A nanobody against a MarR family protein

The target was a protein from Actinomycetota belonging to the MarR family of transcriptional regulators. Its binding site was largely helical, with hydrophobic side chains near the C-terminus and charged and polar residues on neighbouring helices and loops.

Target sequence: MNDTKRRRSDRYDRSTMSSATETDTDTDAGDGRPSWTFLTNHAHVLVAIGQDPEMRQRDIADAVGITPGAVTRILAELEASGCVTHERVGRRNRYHINPEVHFRHPLESEVTIGQLIELTDGIID

Starting nanobody (VHH): QLQLVESGGGLVQAGGSMRLSCAASRNIVGEVVGWHRQAPGKQRELVAKIYGTRTEYADSVKGRFTISRDNTKNTVYLQMNSLKVEDTAVYYCAALDLHGLRLYWGQGTQVTVSS

In silico complex, binder last:
């Protein structure tokens, strides 16, 4: 079932129909999403709660395309690093992003997570 | 690839109501979905957007327009009430995929409000 069998000289194709008809390149999740993204899933979770601070974790999982367990771990890491806090409001969390926290990679260290949130707001404007 | 198809536009008298629909080719739970409009000779402007539990409106339409979503139909709606002649425009559905910050547009639907 390796690349050799299908089209060693050609392509990896799980389904001729989906690959052949989809002008979308590099789909990997089986639903038309790209095989990779510039932003990590930590950034995706940040952006989701930046757009909706009262989003339930299962809805964050659906929006980001990861498991609820992965959302839980990411939120814990974001809280441990000071990026996010939460408070309980009734039966759900309300998240607060600390916008002055900087990106962690040295190449990105001048950028704040607040700037990331502002960038995503401006795109659809 | 995401395709968006608007429908529901047409001619309506001032004071009337109209509902626009934006049908998506796949699930759009993770996208920020907005309605924009462009009147002749004007720049396109965001009218309303929806993400998760949050909605947001341009000041010019607050209280008159309501954006909503039906995830079982992959469809976003714009209910427009108390329409005014200045609401005349081509209305576009847009979806922002937050994973890659990619913005998708529909083809637009004409709304014409006559006095």
């Amino acid at each position: 079932m390796n690349d050799t069998k299908r089209r060693r000289s050609d392509r990896y194709d799980r389904s001729t129909m989906s690959s052949a008809t989809e002008t979308d390149t590099d789909t990997d999740a089986g639903d038309g999403r790209p095989s990779w993204t510039f932003l990590t899933n930590h950034a995706h979770v940040l952006v989701a709660i930046g757009q909706d601070p009262e989003m339930r974790q299962r809805d964050i999982a659906d929006a980001v395309g990861i498991t609820p367990g992965a959302v839980t771990r990411i939120l814990a890491e974001l809280e441990a690093s000071g990026c996010v806090t939460h408070e309980r409001v009734g039966r759900r969390n309300r998240y607060h992003i600390n916008p002055e926290v900087h990106f962690r990679h040295p190449l990105e260290s001048e950028v704040t997570i607040g700037q990331l949130i502002e960038l995503t707001d401006g795109i659809i404007d | 690839q995401l395709q968006l198809v608007e429908s529901g536009g047409g001619l309506v008298q001032a004071g009337g109501s109209m509902r626009l629909s934006c049908a998506a080719s796949r699930n759009i739970v993770g996208e920020v979905v907005g309605w924009h409009r462009q009147a002749p000779g004007k720049q396109r402007e965001l009218v309303a957007k929806i993400y998760g539990t949050r909605t947001e409106y341009a000041d010019s339409v607050k209280g008159r327009f309501t954006i909503s979503r039906d995830n079982t139909k992959n469809t976003v709606y714009l209910q427009m009430n108390s329409l005014k002649v200045e609401d005349t425009a081509v209305y576009y559905c847009a979806a922002l995929d937050l994973h890659g910050l990619r913005l998708y547009w529909g083809q637009g639907t004409q709304v014409t409000v006559s006095s």

All structures and binding outcomes here were computed predictions, not measurements. Residues are numbered sequentially along each chain, without an antibody numbering scheme. Each mutant was made from, and compared with, the best design so far, called the incumbent.

1. His99Leu changed a CDR3 residue that hydrogen-bonded to the target's Arg33 and Val64 backbone, lay against His44 and Val64, and bonded through its own backbone to His44. This change likely made a far poorer binder than the incumbent. No reliable binding pose emerged. Leucine cannot form side-chain hydrogen bonds, but whether that loss was responsible in this sequence remained unclear.

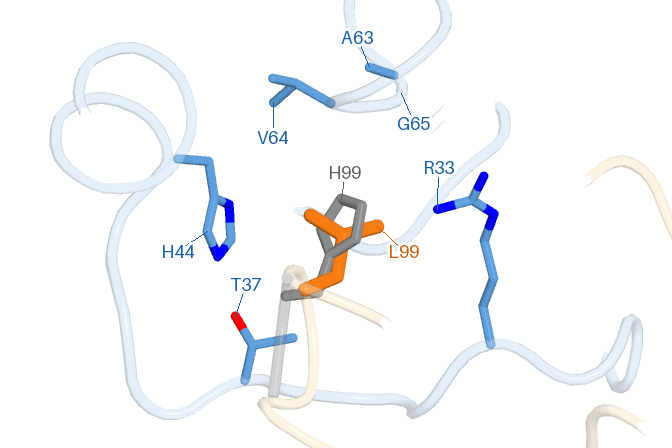
His99Leu, with the old side chain gray, the new one orange, and target residues including Arg33, His44 and Val64 blue. These views use one predicted model apiece and draw its polar contacts as dashes; the text follows the consensus of the predictions, so the two can differ.

2. Ala94Ser+His99Arg altered the same histidine and a CDR3 alanine that grazed target Ile124. With both installed, the binder was predicted to be about equivalent, so the incumbent stayed. Ser94 still grazed Ile124, while binder His36 stopped packing there. Arg99 kept the backbone bond to target His44 and rested against Arg33, His44 and Val64. That packing may have offset the lost side-chain hydrogen bonds and the like charge of Arg33.

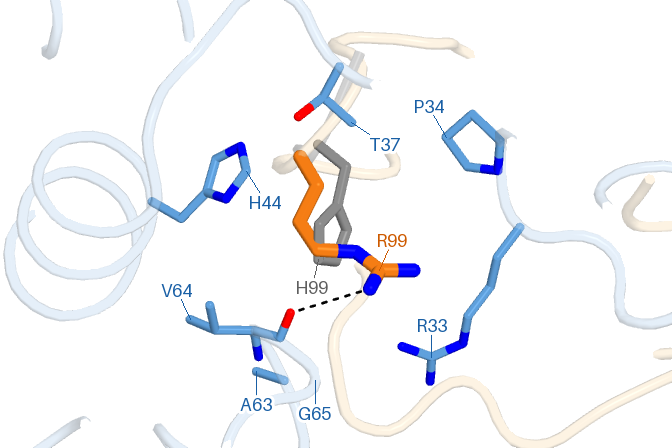
His99Arg beside target Arg33, His44 and Val64.

3. Leu96Val+Leu98Ile changed CDR3, where Leu96 touched target Ile123 and Ile124, and Leu98 touched Val47 and Thr120. In this mutant, predicted recognition of the target was far poorer. The binder could not be placed with confidence. Both replacements are hydrophobic but branch closer to the backbone, suggesting that shape mattered at one or both positions.

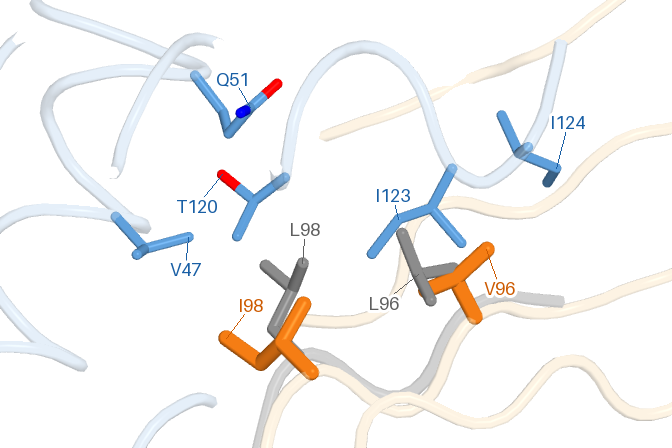
Leu96Val+Leu98Ile with target Val47, Thr120, Ile123 and Ile124.

4. Tyr51Phe+Glu56Lys changed CDR2, where Tyr51 lay against target Ala48, Gln51, Asp52 and Met55, and Glu56 had no steady partner. The pair likely made a better binder, and this mutant became the incumbent. Phe51 kept the tyrosine's contacts and added target Ala63, while Lys56 brushed Asp125. Binder Val29 and Ala94 gained packing against target Ala63 and Ile124, respectively. A less polar ring may have suited the patch, or lysine the acidic C-terminus, but neither change was tested alone.

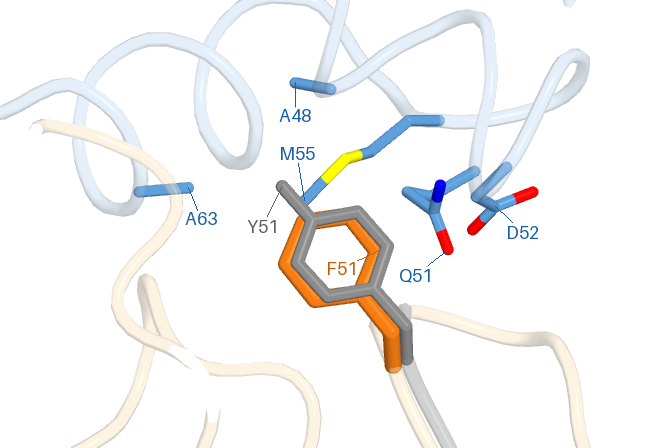
Tyr51Phe among target Ala48, Gln51, Asp52, Met55 and Ala63.

5. Arg26Tyr+Phe51Leu replaced a CDR1 arginine near the like-charged target Arg33, and the ring covering the target's Ala48 and Met55 patch. With these installed, the binder was expected to be far inferior. No dependable pose was found. Leucine may have filled the patch less well than a ring, although Tyr26 could also have contributed.

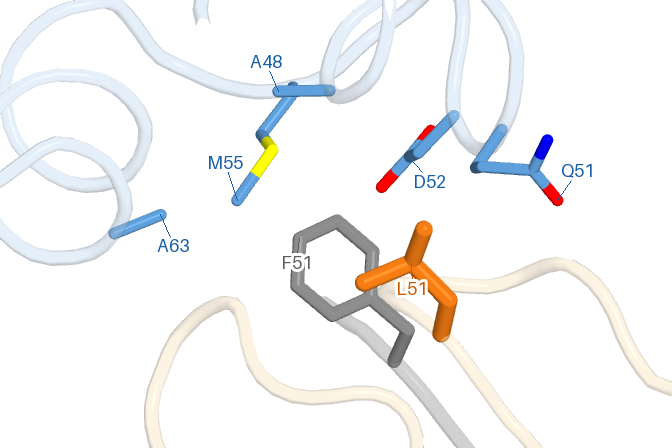
Phe51Leu facing target Ala48, Met55 and Ala63.

6. Thr53Phe changed a CDR2 residue that hydrogen-bonded to target Asp52 through both side chain and backbone. Modelled recognition in this mutant was much poorer. The complex had no well-defined arrangement, plausibly because a bulky ring had replaced a small hydroxyl-bearing side chain beside a carboxylate.

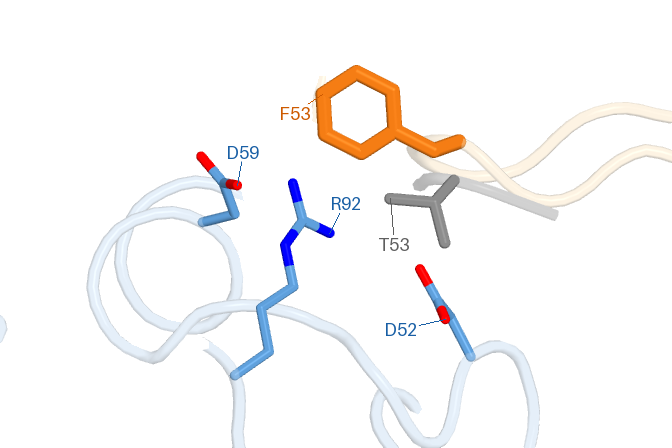
Thr53Phe laid onto the earlier design's pose, near target Asp52, Asp59 and Arg92.

7. Gly34Ala+Leu101Asn altered a CDR1 glycine that skimmed target Ile124 and a CDR3 leucine resting on Leu119, Thr120 and Ile123. These changes likely gave a far poorer binder than the incumbent. Its placement was uncertain. A polar amide may have suited the hydrophobic surface badly, or the added methyl at binder position 34 may have caused crowding.

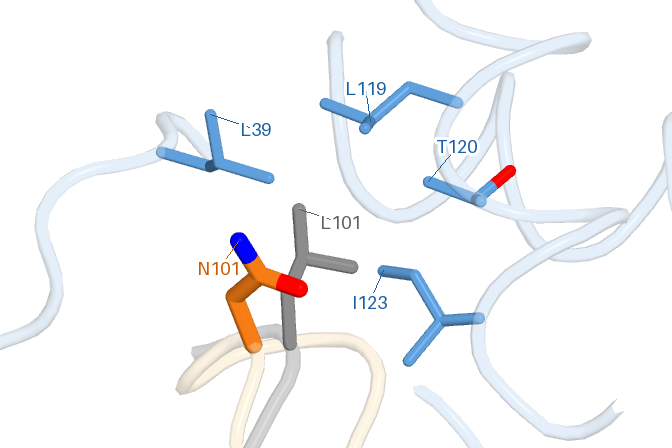
Leu101Asn laid onto the earlier design's pose, near target Leu39, Leu119, Thr120 and Ile123.

8. Thr53Val returned to the threonine that hydrogen-bonded to target Asp52. With valine installed, the binder was predicted to be greatly inferior. No trustworthy pose resulted. Valine has nearly threonine's shape, with a methyl in place of the hydroxyl, so this comparison pointed to the hydroxyl's hydrogen bond as important.

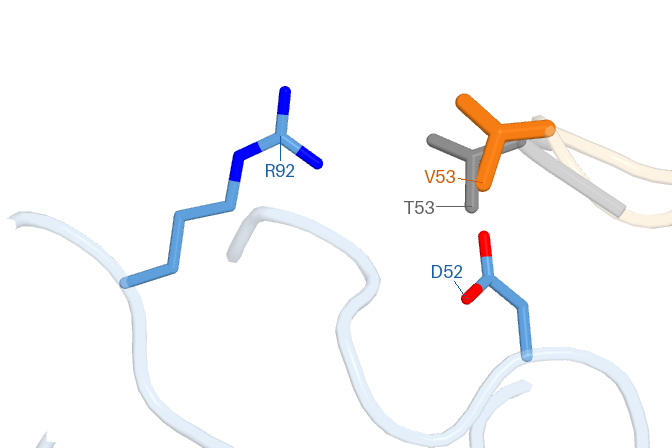
Thr53Val near target Asp52 and Arg92.

9. Val32Gln+Phe51Leu changed a CDR1 valine touching target Gln51 and Ile124, along with the ring on the target's Ala48 and Met55 patch. In this mutant, computed recognition was far poorer, and the binding geometry was unresolved. A second setback involving Phe51Leu strengthened the case for a ring, though the polar Gln32 offered another explanation.

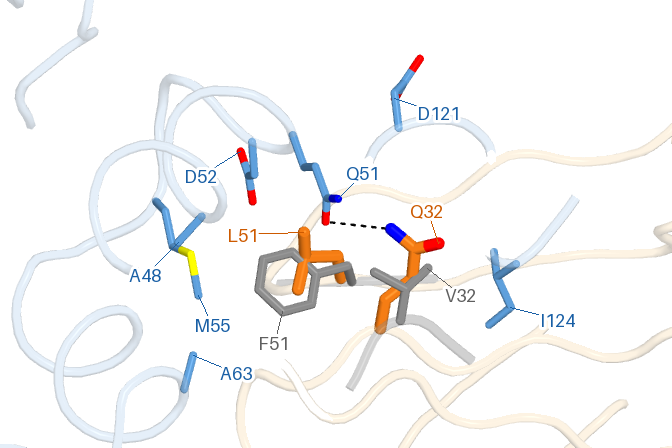
Val32Gln+Phe51Leu with target Ala48, Gln51, Met55 and Ile124.

10. His99Tyr replaced the histidine that packed and hydrogen-bonded among target Arg33, His44 and Val64. The change likely produced a much poorer binder. No convincing complex emerged. Tyrosine's larger, rigid ring may have fitted badly where flexible arginine had been accommodated.

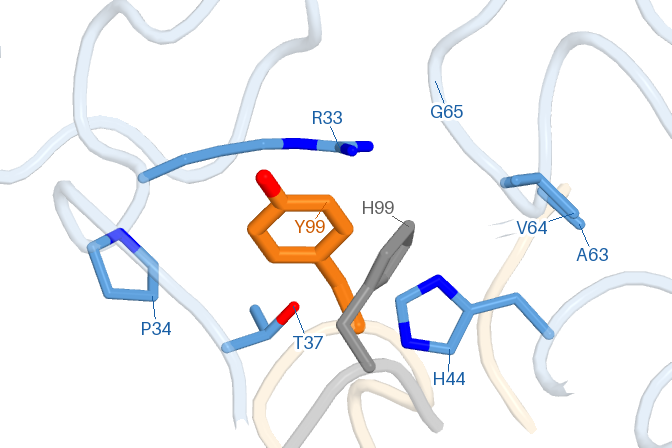
His99Tyr beside target Arg33, His44 and Val64.

11. Leu96Met+Leu101Ile altered the leucine on target Ile123 and Ile124 and the one on Leu119, Thr120 and Ile123. With both installed, the binder was expected to be far inferior. It had no reliable pose. Hydrophobic character alone again seemed insufficient, though the effects of the two changes could not be separated.

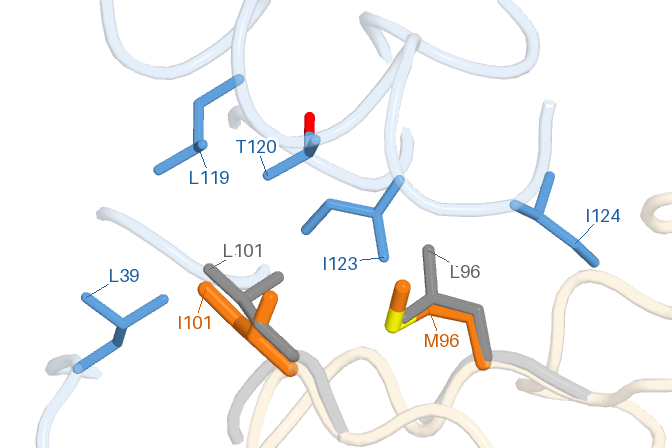
Leu96Met+Leu101Ile laid onto the earlier design's pose, near target Leu119, Ile123 and Ile124.

12. Arg54Ser+His99Leu changed a CDR2 arginine lying against target Asp52 and the histidine among target Arg33, His44 and Val64. In this mutant, predicted recognition was better, and it became the incumbent. Ser54 kept the Asp52 contact and hydrogen-bonded to the target's Gln51 backbone, while Leu99 packed against His44 and Val64. Binder Lys56 gained a salt bridge to target Asp125, and binder Gln1 reached target Gly32. Binder Val29, Ala94 and Leu101 lost packing against Ala63, Ile124 and Thr120, respectively. Since His99Leu alone had fared badly in the starting design, its effect apparently depended on context, perhaps Ser54's new bond or the earlier CDR2 changes.

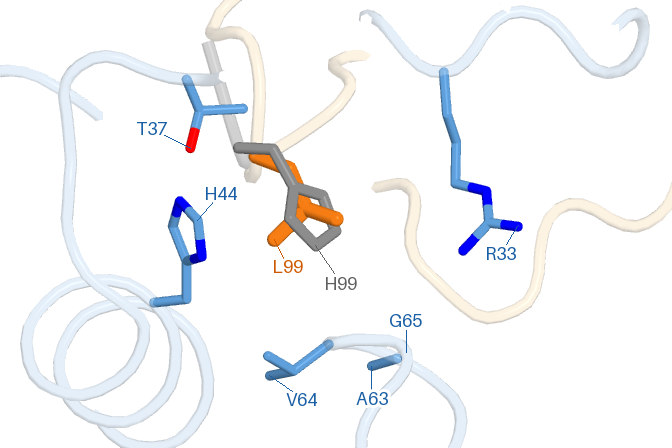
His99Leu with target Arg33, His44 and Val64.

13. Glu31Asp shortened a CDR1 side chain that had no steady contact with the target. The change likely made a better binder and was carried forward. Asp31 also lacked a steady partner, and the new contacts of binder Gln1 and Lys56 disappeared. The contacts did not explain the gain.

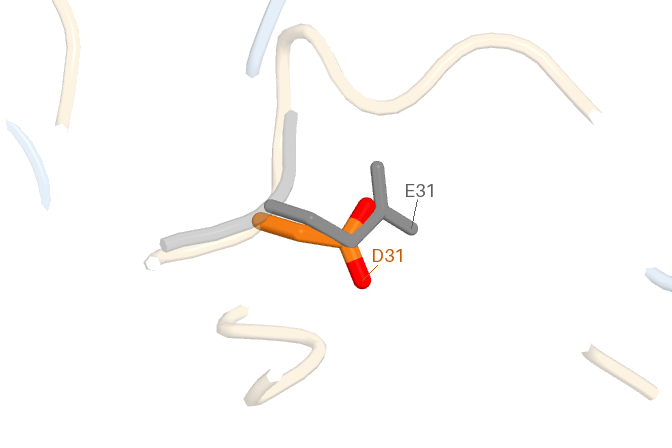
Glu31Asp, with no target residue close enough to be drawn.

14. Leu96Glu changed the leucine that now lay against target Thr120, Ile123 and Ile124. With glutamate installed, the binder was predicted to be far inferior. It could not be positioned reliably. Burying a carboxylate against a largely hydrophobic surface was probably costly.

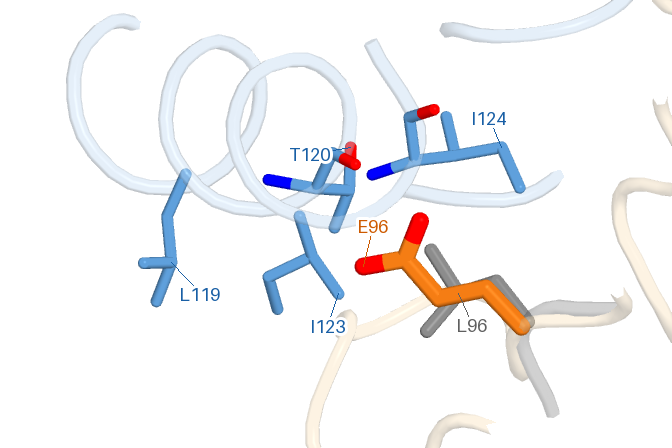
Leu96Glu laid onto the earlier design's pose, near target Thr120, Ile123 and Ile124.

15. Leu96Phe+Leu98Gln altered that same leucine and the nearby one touching target Val47, Gln51 and Thr120. Modelled recognition in this mutant was poorer. Phe96 kept target Thr120 and Ile123 but lost Ile124, and Gln98 traded its packing for a hydrogen bond to target Gln51. Binder Arg26, Val29 and Lys49 gained contacts, whereas Val32 and Leu103 lost some packing and Leu99 lost a backbone bond to target His44. The gains apparently did not repay the disruption around CDR3.

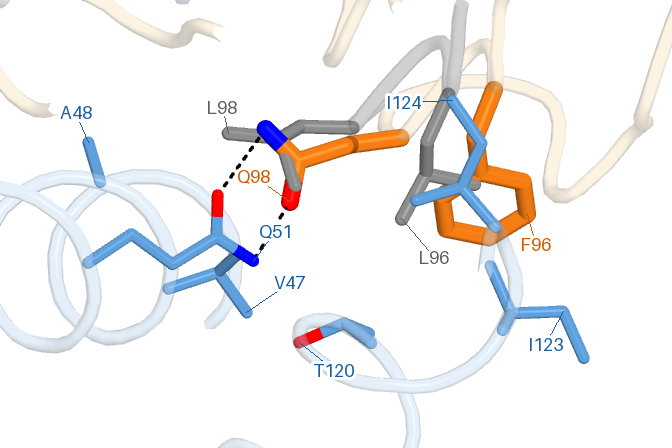
Leu96Phe+Leu98Gln among target Val47, Gln51, Thr120, Ile123 and Ile124.

16. Thr53Ser+Leu96Val changed the threonine bonded to target Asp52 and the leucine on Thr120, Ile123 and Ile124. Together they likely made a far poorer binder than the incumbent. Ser53 preserved the hydrogen bonding, but Val96 no longer reached Thr120. Binder Leu98 lost target Gln51 and Thr120 while gaining Ala48, and Leu99 lost its backbone bond to His44, although binder Lys49 and Ala94 gained packing against Ile124. The shorter valine may have unsettled CDR3, but a cost from serine could not be excluded.

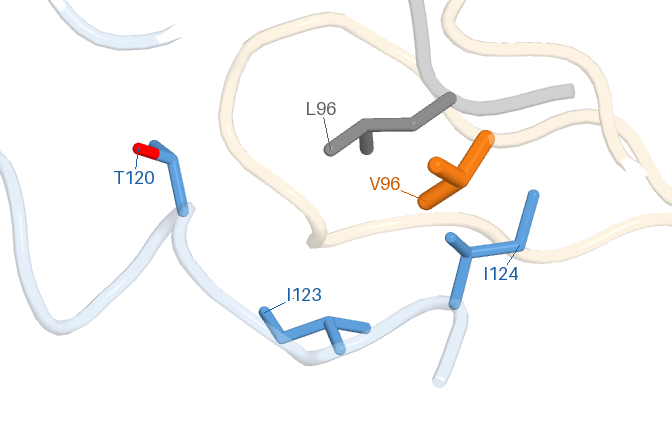
Leu96Val beside target Thr120, Ile123 and Ile124.

17. Gly30Asp changed a CDR1 glycine in light contact with target Ala63. With aspartate installed, the binder was expected to be greatly inferior. No credible pose emerged. Crowding, repulsion from target Asp62 or the loss of glycine's backbone freedom could each have contributed.

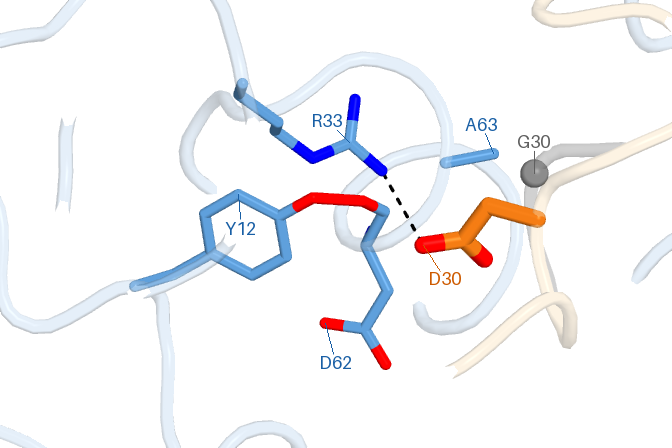
Gly30Asp near target Tyr12, Arg33, Asp62 and Ala63.

The best design overall was mutant 13, carrying Glu31Asp+Tyr51Phe+Arg54Ser+Glu56Lys+His99Leu. It was predicted to bind far better than the starting nanobody, and its interface was modelled with confidence.

Final sequence: QLQLVESGGGLVQAGGSMRLSCAASRNIVGDVVGWHRQAPGKQRELVAKIFGTSTKYADSVKGRFTISRDNTKNTVYLQMNSLKVEDTAVYYCAALDLLGLRLYWGQGTQVTVSS

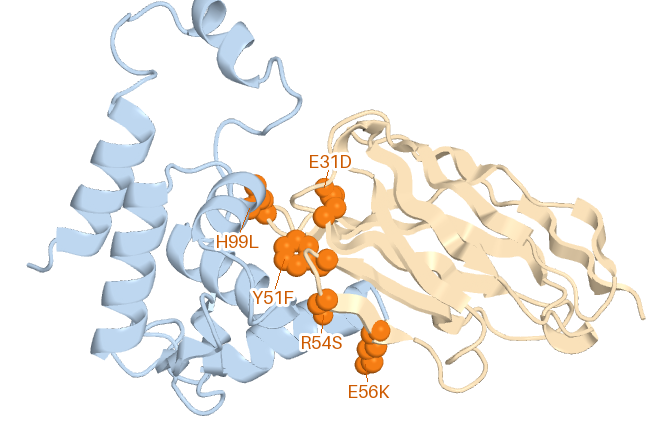
The whole final complex, with the target pale blue, the binder pale orange and side chains that differ from the start as orange spheres.

For this target, the predictions favored a leucine-rich CDR3. Binder Leu96 covered target Thr120, Ile123 and Ile124, Leu98 met Val47, Gln51 and Thr120, and Leu101 and Leu103 finished against Leu39 and Ile123, respectively. Binder position 99 packed against target His44 and Val64 and accepted histidine, arginine or leucine, depending on the surrounding sequence. In CDR2, the predictions favored an aromatic ring at 51 and a small hydroxyl-bearing side chain at 53, with threonine the best-supported partner for target Asp52. Binder Ser54 and Lys56 were favored only as parts of paired changes, and Asp31 for no evident structural reason. Around the target's C-terminus, binder Val32 and His36 held Ile124, while Lys49 formed salt bridges with Asp121 and Asp125.

The predictions argued against glutamate at binder position 96, aspartate at 30, tyrosine at 99 and removal of the hydroxyl at 53. They also disfavored every mutant that lost the ring at 51 or replaced Leu96, Leu98 or Leu101, even with another hydrophobic residue, suggesting that this surface rewarded side-chain shape as well as hydrophobicity.